# A nanobody against a Mucilaginibacter antibiotic biosynthesis monooxygenase

The surface covered by this nanobody, on an antibiotic biosynthesis monooxygenase from Mucilaginibacter, ran along a helical stretch and across a loop into a neighbouring strand. The helical part presented basic, aromatic and small aliphatic side chains, while the loop and strand offered a proline and a valine to pack against.

Target sequence: MSISVVASLECRRDAGNVLSAELRKLVIASQKEDGCINCQVYQSQDQPSHFFIEEEWADDAMLKKHRQTRHYKYFTHILPALLNHPADVKVHKRLN

Starting nanobody (VHH): EVQLVESGGGLVQAGGSLRLSCVASGIIFEDYFIAWYRQPPGNERDWVATINDEGRLFADSVKGRFTVSRDNAKNTLYLQMNSLEPEDTATYYCWDIYNKIWGQGTLVTVSS

Folding the sequences together gives this model.
Amino acid sequence: MSISVVASLECRRDAGNVLSAELRKLVIASQKEDGCINCQVYQSQDQPSHFFIEEEWADDAMLKKHRQTRHYKYFTHILPALLNHPADVKVHKRLN
Amino acid sequence: EVQLVESGGGLVQAGGSLRLSCVASGIIFEDYFIAWYRQPPGNERDWVATINDEGRLFADSVKGRFTVSRDNAKNTLYLQMNSLEPEDTATYYCWDIYNKIWGQGTLVTVSS
Repeated sequence: MSISVVASLECRRDAGNVLSAELRKLVIASQKEDGCINCQVYQSQDQPSHFFIEEEWADDAMLKKHRQTRHYKYFTHILPALLNHPADVKVHKRLN
Repeated sequence: EVQLVESGGGLVQAGGSLRLSCVASGIIFEDYFIAWYRQPPGNERDWVATINDEGRLFADSVKGRFTVSRDNAKNTLYLQMNSLEPEDTATYYCWDIYNKIWGQGTLVTVSS
């Protein structure tokens, strides 16, 4: 059963371009992983400092493997410096 | 169940040092993301330091004064705080993004 991960991010002032670039790198690398069903990133039009990550992984094992990749570890390493608040990350089971 | 427990806080004079500990119990991920945050009185939580396999990063306000380390055998994250200033007064928390949990925090008060 697939696993959905949804993350809400609010960047610091002046960090939007950097966060956007790092999110694009994360998406490209994540899309190449086995078990990645979907990976998309979004920036709010109304609140440009707000970003949203939507991921779907084939199962828990693939999500755990994703979290061991160098691109994931690099991204999570630099992320707190770019955010006003800790990322809000939620894991879901897909119902359809 | 995963729990994070911070300790080592207290009252210290400006210019002094403290070492904080964050002990994790439950599911332990040695190469997982854990960070230090602090919440000054009347303010929101703010990032202090991060350590993982990629290295260590620090907020500009603490760079050069704080260091962070990890002892995987003890499941413990450390924050060494030197040259403390009154502005460092805050409750300090460790944060585990994988399990989305905070510790209860440990209060650091820096007197002038």

Nothing was measured in the lab: every structure and outcome here was computed. Residues are numbered sequentially along each chain, without an antibody numbering scheme, and belong to the binder unless marked as the target's. Each variant was made from the best design so far, the incumbent, and compared with it.

At the start, CDR1 and CDR2 lay along the helical stretch, mainly around target K73 and H77, and CDR3 reached target R67, P86 and V89. In the framework, W47 rested on target P80 and A81, Y37 and W102 met target P86, and D46 formed a salt bridge with target R12.

## CDR3 between the helical stretch and the strand

The I97Q variant was compared with the starting design, and its predicted binding was judged better. Isoleucine at this CDR3 position had made no steady contact, whereas glutamine packed against target T76. A flexible polar side chain may have suited the threonine's surroundings better than a branched hydrocarbon. Q97 was carried forward.

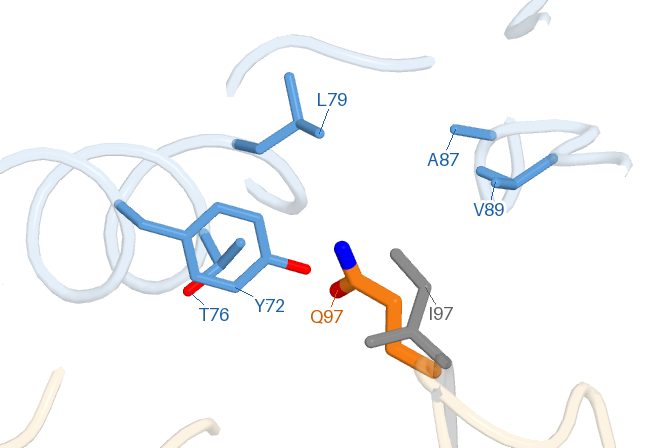
I97Q, with the old side chain in gray, the new one in orange, and target Y72, T76, L79, A87 and V89 in blue. Each close-up shows one of several predicted models, with close polar atoms joined by dashes; some don't hold up in repeat predictions, and the text doesn't count them.

In silico, K100R in CDR3 raised affinity for the target. Both side chains lay against target V89, but lysine hydrogen-bonded to that residue's backbone and arginine to the backbone of target A87. The charge was unchanged, so the gain may have come from the reach and hydrogen-bonding geometry of the guanidinium group. R100 joined the incumbent.

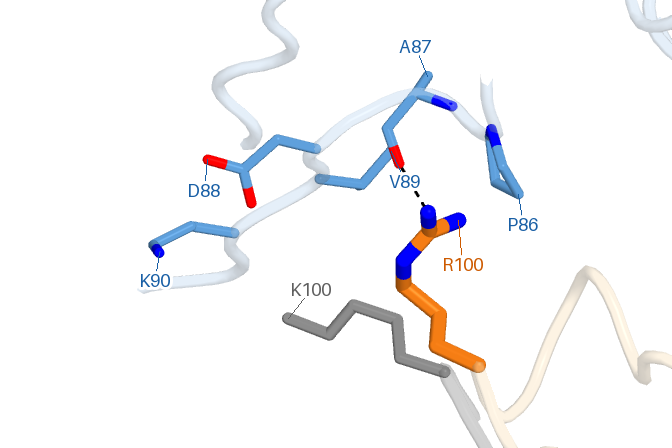
K100R beside target P86, A87, D88, V89 and K90.

The R100I variant was predicted to associate less readily than the incumbent. Isoleucine still touched target V89, but its side chain could not donate the hydrogen bond to target A87, and W95 also lost its contact with target P86. Hydrophobic packing alone seemed a poor substitute, and arginine stayed.

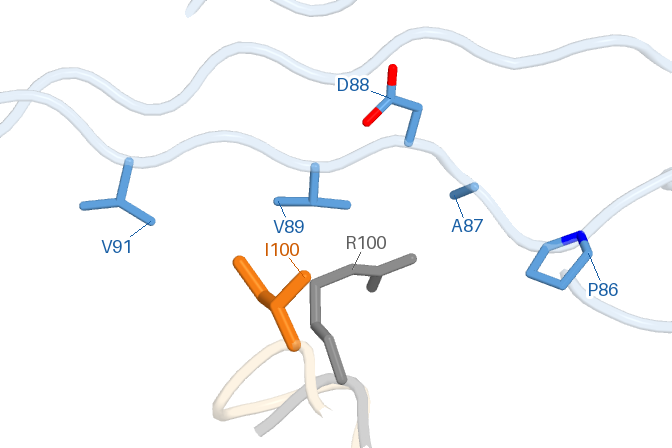
R100I with target P86, A87, D88, V89 and V91.

## CDR2 at target H77 and CDR3 at the strand

L57Y in CDR2 amounted to a large downgrade in predicted binding. Leucine had rested against target H77 and I78, while the tyrosine variant could not be placed on the target with confidence. The larger, rigid ring may not have fitted, though there were no reliable contacts to confirm this. L57 was retained.

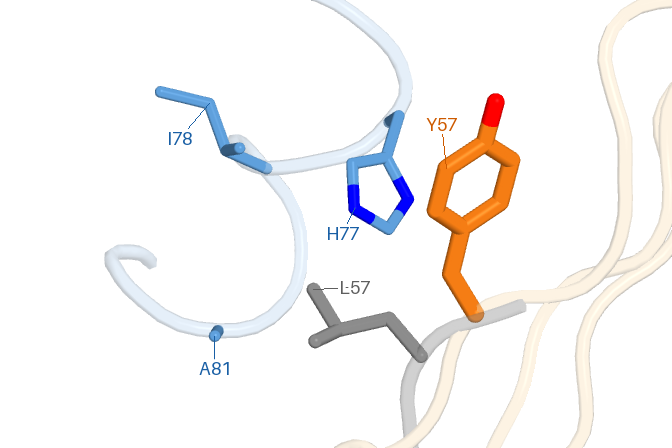
L57Y near target H77, I78 and A81.

When it came to R100H, modelled binding got worse. Histidine packed against target V89 and bonded to its backbone, much as lysine had, but did not bond to target A87. Elsewhere, Q97 gained packing against target T76, while D46 lost its salt bridge and Y98 lost contacts with target R67 and Y72. The shorter, mostly neutral side chain apparently could not stand in for arginine, and it was dropped.

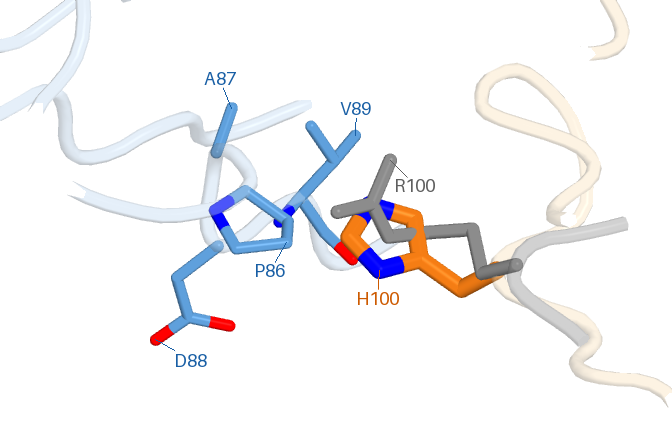
R100H alongside target P86, A87, D88 and V89.

Set against the incumbent, the CDR2 variant N52D was predicted to bind better. Aspartate kept asparagine's hydrogen bond and packing with target H77 but gave up a bond to the backbone of target K73, and Y98 lost its contacts with target R67 and Y72. The contacts therefore did not explain the gain, though a negative charge may have suited the nearby histidine and lysine. D52 was adopted.

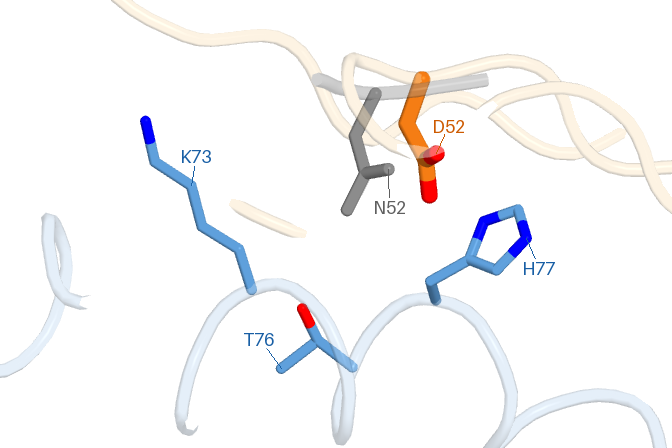
N52D with target K73, T76 and H77.

In the computation, T50R lowered affinity sharply. The small CDR2 threonine had only grazed target H77 and P80, and with arginine no reliable binding arrangement emerged. A long cationic side chain may have lacked room, or been unwelcome near an already basic surface. T50 stayed.

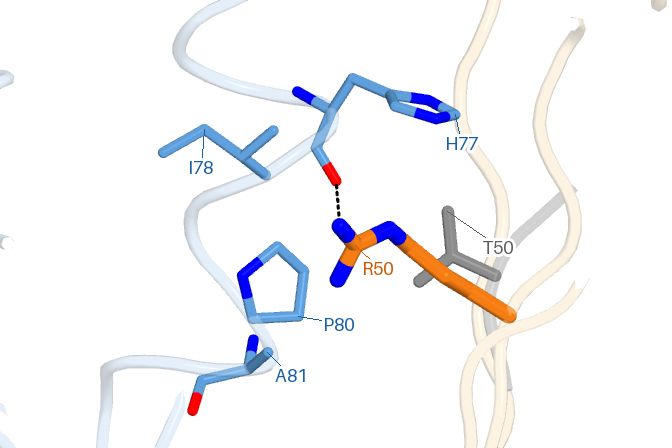
T50R near target H77, I78, P80 and A81.

The R100W variant was expected to associate far less readily than the incumbent. Tryptophan spread across target V5, R67, V89 and V91, and the backbone of Y98 gained a hydrogen bond to target R67. However, the bond to target A87 disappeared, as did the packing of E54 against target K73 and of W95 against target P86. The broader contact apparently did not repay those losses, and the mutation was discarded.

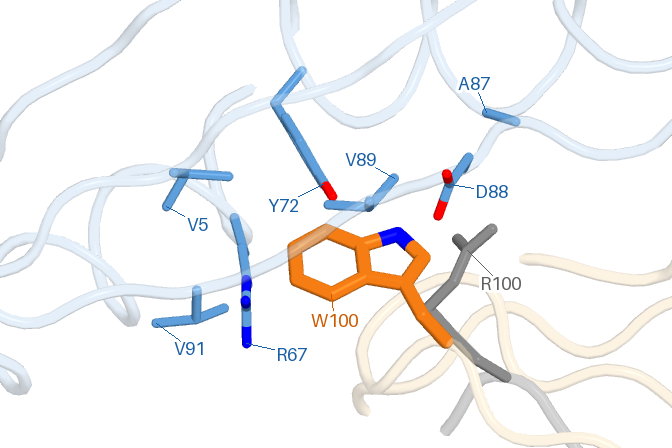
R100W among target V5, R67, Y72, A87, D88, V89 and V91.

## CDR1 along the helical stretch

D31W was a downgrade to modelled binding. Aspartate had only brushed target Q68, and tryptophan found no steady partner at all. So small a change in contacts explained little, although removing an acid near a basic surface could have contributed. The incumbent kept D31.

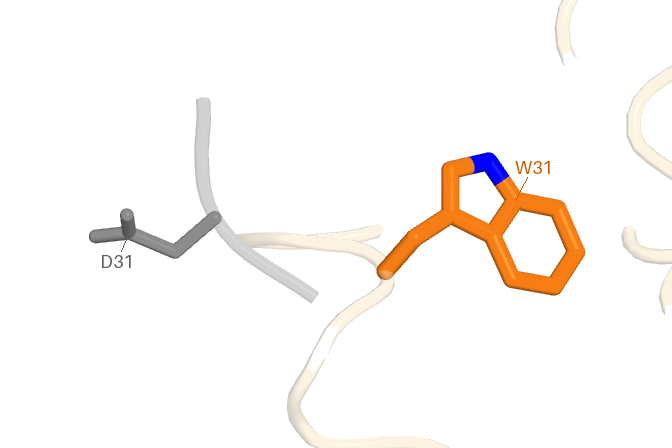
D31W, with the old binder laid onto the new pose and no target residue close enough to be drawn.

With F33N, predicted binding got better. In the incumbent, phenylalanine had leaned on target K73, whereas asparagine hydrogen-bonded to the backbone of target T76. Q97 gained a bond to that backbone too, and Y98 regained its packing against target Y72. The smaller polar residue may have let CDR1 and CDR3 settle together on the helix. N33 was carried forward.

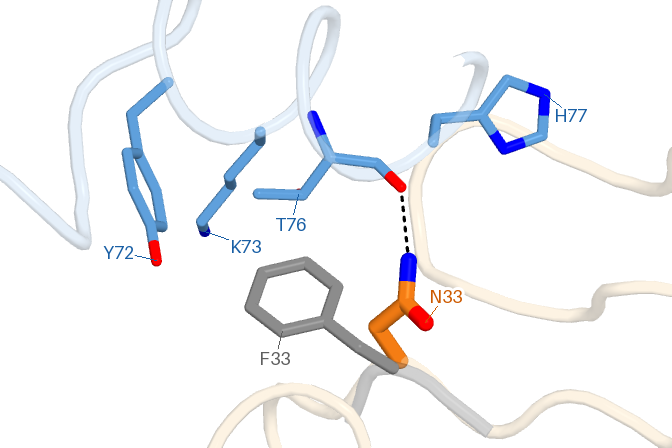
F33N beside target Y72, K73, T76 and H77.

## The CDRs across helix, loop and strand

A variant combining D53Q and G55Y in CDR2 with W95M in CDR3 was weighed against the incumbent, and its computed binding was judged far worse. Y55 packed against target H77, which glycine had hardly reached, but Q53 lost the salt bridge to target K73 and M95 lost the contact with target P86. The binder shifted, bringing Y98 into new contacts with target Y72 and K73 while breaking the bonds from D31, N33 and D46 to target Q68, T76 and R12, respectively. No single mutation could be blamed, and none was kept.

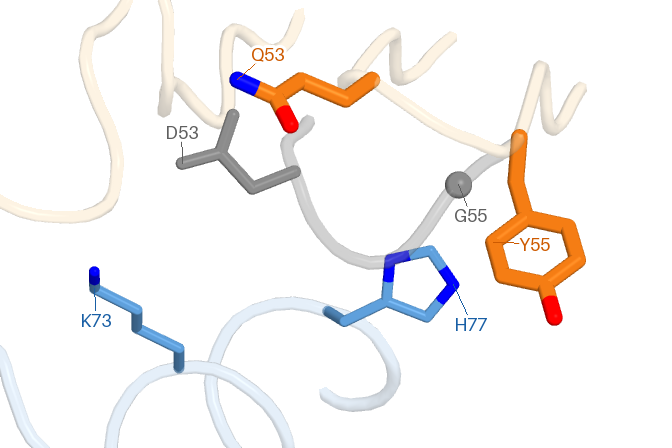
D53Q and G55Y with target K73 and H77.

In silico, R100V greatly lowered affinity. Like isoleucine, valine preserved the packing against target V89 without the bond to target A87. Y98 gained contacts with target R67, and D31 now bonded to target Q68 through its backbone instead, but N33 lost its hydrogen bond and D46 its salt bridge. The effects of a short nonpolar residue here seemed to spread across the interface. R100 remained.

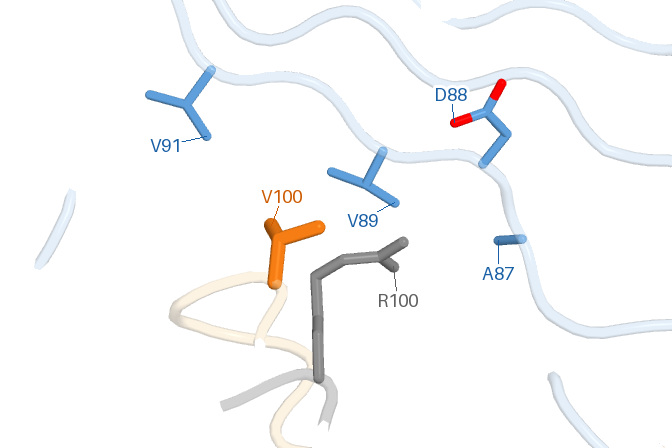
R100V beside target A87, D88, V89 and V91.

The L57R variant associated less readily than the incumbent in the prediction. Arginine packed against target H77 and I78, where leucine by then only skimmed those residues and target A81. Meanwhile, Q97 lost its bond to target T76 and Y98 its packing against target Y72. Extra bulk in CDR2 may have disturbed the seating of CDR3, and leucine was kept.

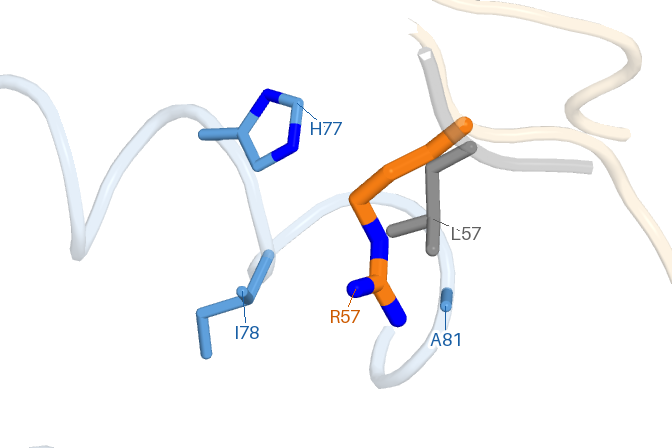
L57R next to target H77, I78 and A81.

Together, N33F in CDR1 and Q97W and Y98L in CDR3 were a large downgrade to predicted binding. W97 hydrogen-bonded to target Y72 and lay against target Y72, T76, L79, A87 and V89, while F33 touched target T76. Yet positions 33 and 97 both lost their bonds to the backbone of target T76. L98 gave up tyrosine's hold on target Y72 and T76 for a glancing contact with target R67, and D31 lost its bond to target Q68. Trading polar bonds for bulk appeared costly, though the individual effects could not be separated. The incumbent stood.

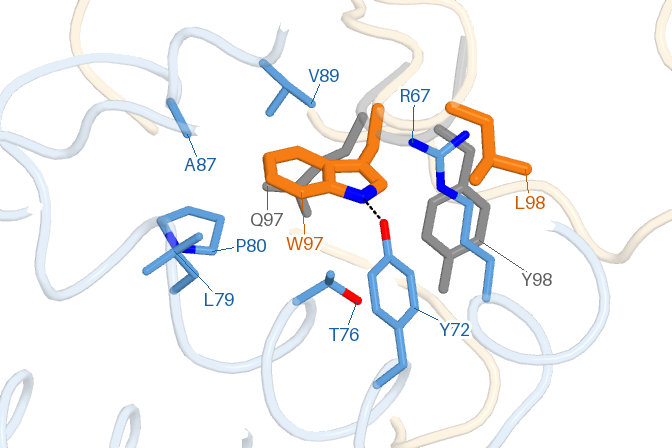
Q97W and Y98L among target R67, Y72, T76, L79, P80, A87 and V89.

## CDR2 around target K73, H77 and I78

When it came to D53T, E54V and R56T, made together in CDR2, modelled binding improved. T53 only grazed target K73, with which aspartate had formed a salt bridge. V54 kept glutamate's packing against target K73 and H77 but not target Y74, and position 56 stayed in marginal contact with target H77. These contacts did not account for the gain, and no one mutation could be credited. All three entered the incumbent.

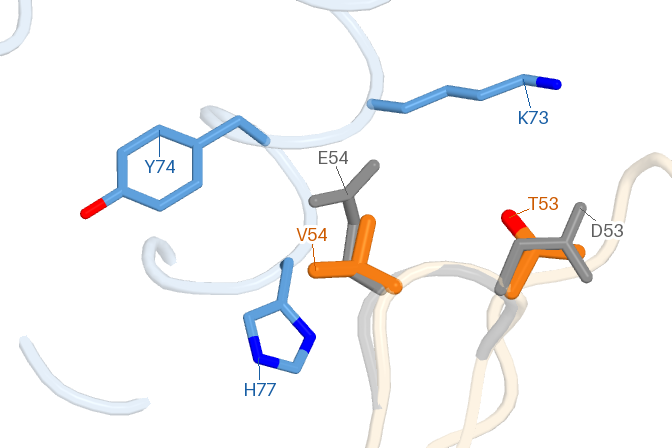
E54V and D53T with target K73, Y74 and H77.

L57Y was tried again on this incumbent, and its predicted binding was judged far worse. Leucine had made only light contact with target H77, I78 and A81, yet tyrosine once more left the complex without a dependable pose. The intervening mutations had apparently not made the ring acceptable, and L57 stayed.

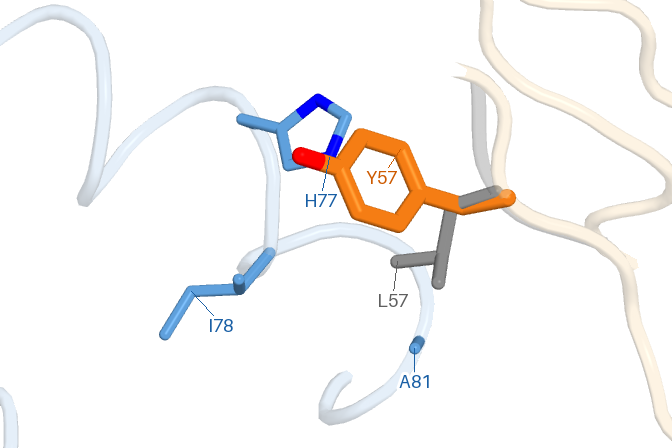
L57Y laid onto the earlier design's pose, with target H77, I78 and A81.

V54H lowered the computed affinity. Histidine kept valine's contacts with target K73 and H77 and added target Y74. L57 also gained packing against target H77, while D31 lost its packing against target Q68. The contacts offered no clear reason for the decline, and V54 was retained.

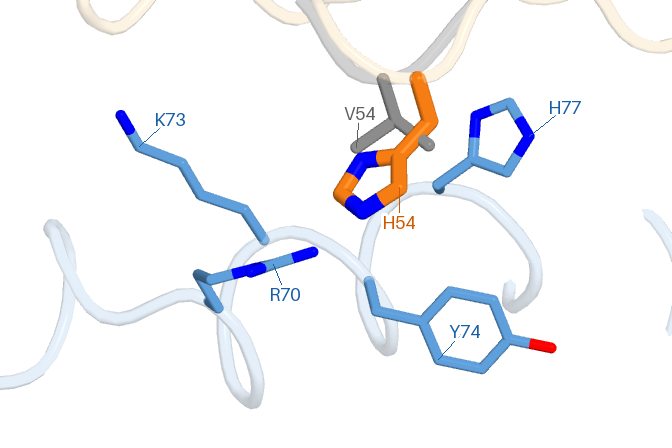
V54H beside target R70, K73, Y74 and H77.

The D52E variant was predicted to associate far less readily than the incumbent. Aspartate had both packed against target H77 and hydrogen-bonded to it, whereas the glutamate variant could not be positioned reliably. Since asparagine had been tolerated and glutamate kept the charge, the extra methylene was the likely problem. D52 remained.

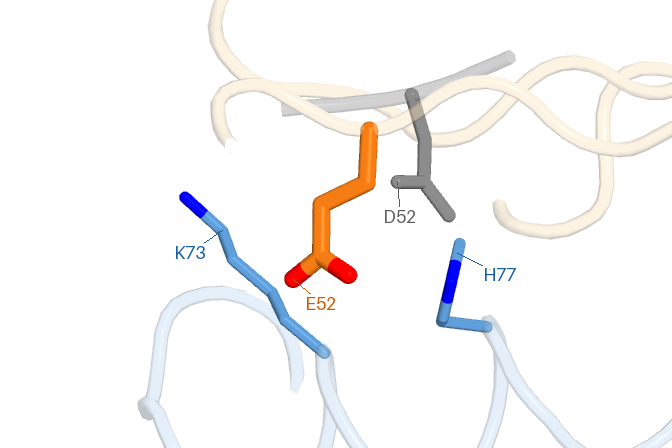
D52E with target K73 and H77.

L57F was a large downgrade to expected binding. Leucine's light contacts with target H77, I78 and A81 gave way to a complex too uncertain to interpret. Because phenylalanine fared like tyrosine, the aromatic ring was a more plausible cause than the hydroxyl. The mutation was not kept.

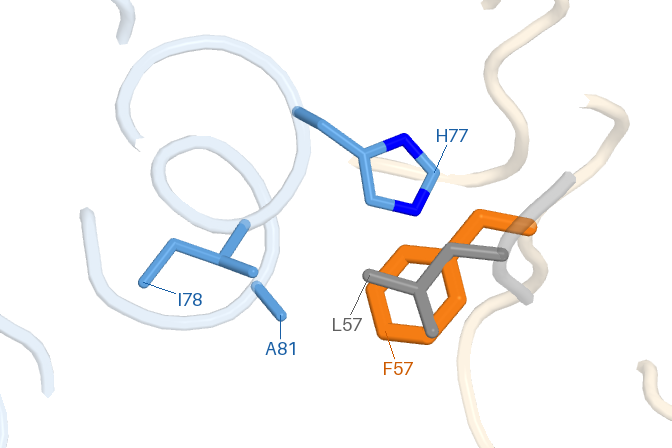
L57F near target H77, I78 and A81.

## The whole interface

The best design overall carried F33N, N52D, D53T, E54V, R56T, I97Q and K100R. It was predicted to bind far better than the starting nanobody, and its interface was modelled with confidence.

Final sequence: EVQLVESGGGLVQAGGSLRLSCVASGIIFEDYNIAWYRQPPGNERDWVATIDTVGTLFADSVKGRFTVSRDNAKNTLYLQMNSLEPEDTATYYCWDQYNRIWGQGTLVTVSS

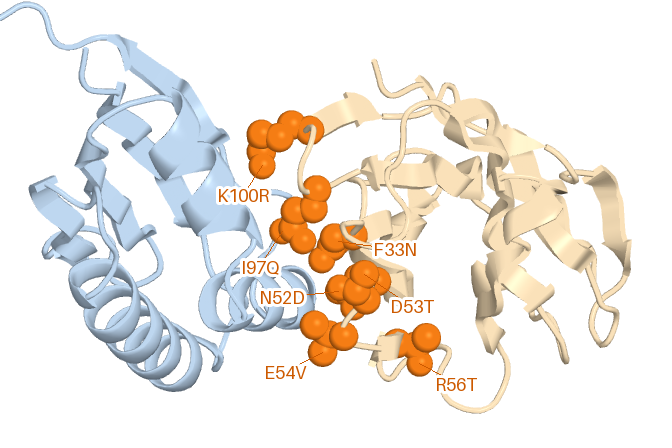
The final complex, with the target in pale blue, the binder in pale orange, and side chains that differ from the start as orange spheres.

Along the helical stretch, the predictions favored polar side chains of the appropriate length. N33 and Q97 bonded to the backbone of target T76, and a short acid, D52, engaged target H77. Each of these mutations improved predicted binding when made singly. Around them, Y98 held target Y72 and T76, and D31 bonded to target Q68 and formed a salt bridge with target K73. The compact T53, V54 and T56 were favored as a set, with valine also preferred to histidine at position 54.

At the strand, the predictions favored arginine at position 100, the only residue tried there that both packed against target V89 and bonded to the backbone of target A87. The aromatic Y37, W95 and W102 gathered on target P86, W47 covered target P80 and A81, and D46 paired with target R12. None of those five was mutated alone, so their importance was inferred from their contacts.

The predictions disfavored aromatic rings or arginine in place of L57, arginine at position 50, glutamate at 52, tryptophan at 31, and hydrophobic residues or histidine at 100. Light contact did not make a position free to change, and larger side chains that touched more of the target repeatedly came with weaker predicted binding, often alongside the loss of hydrogen bonds to the target's backbone.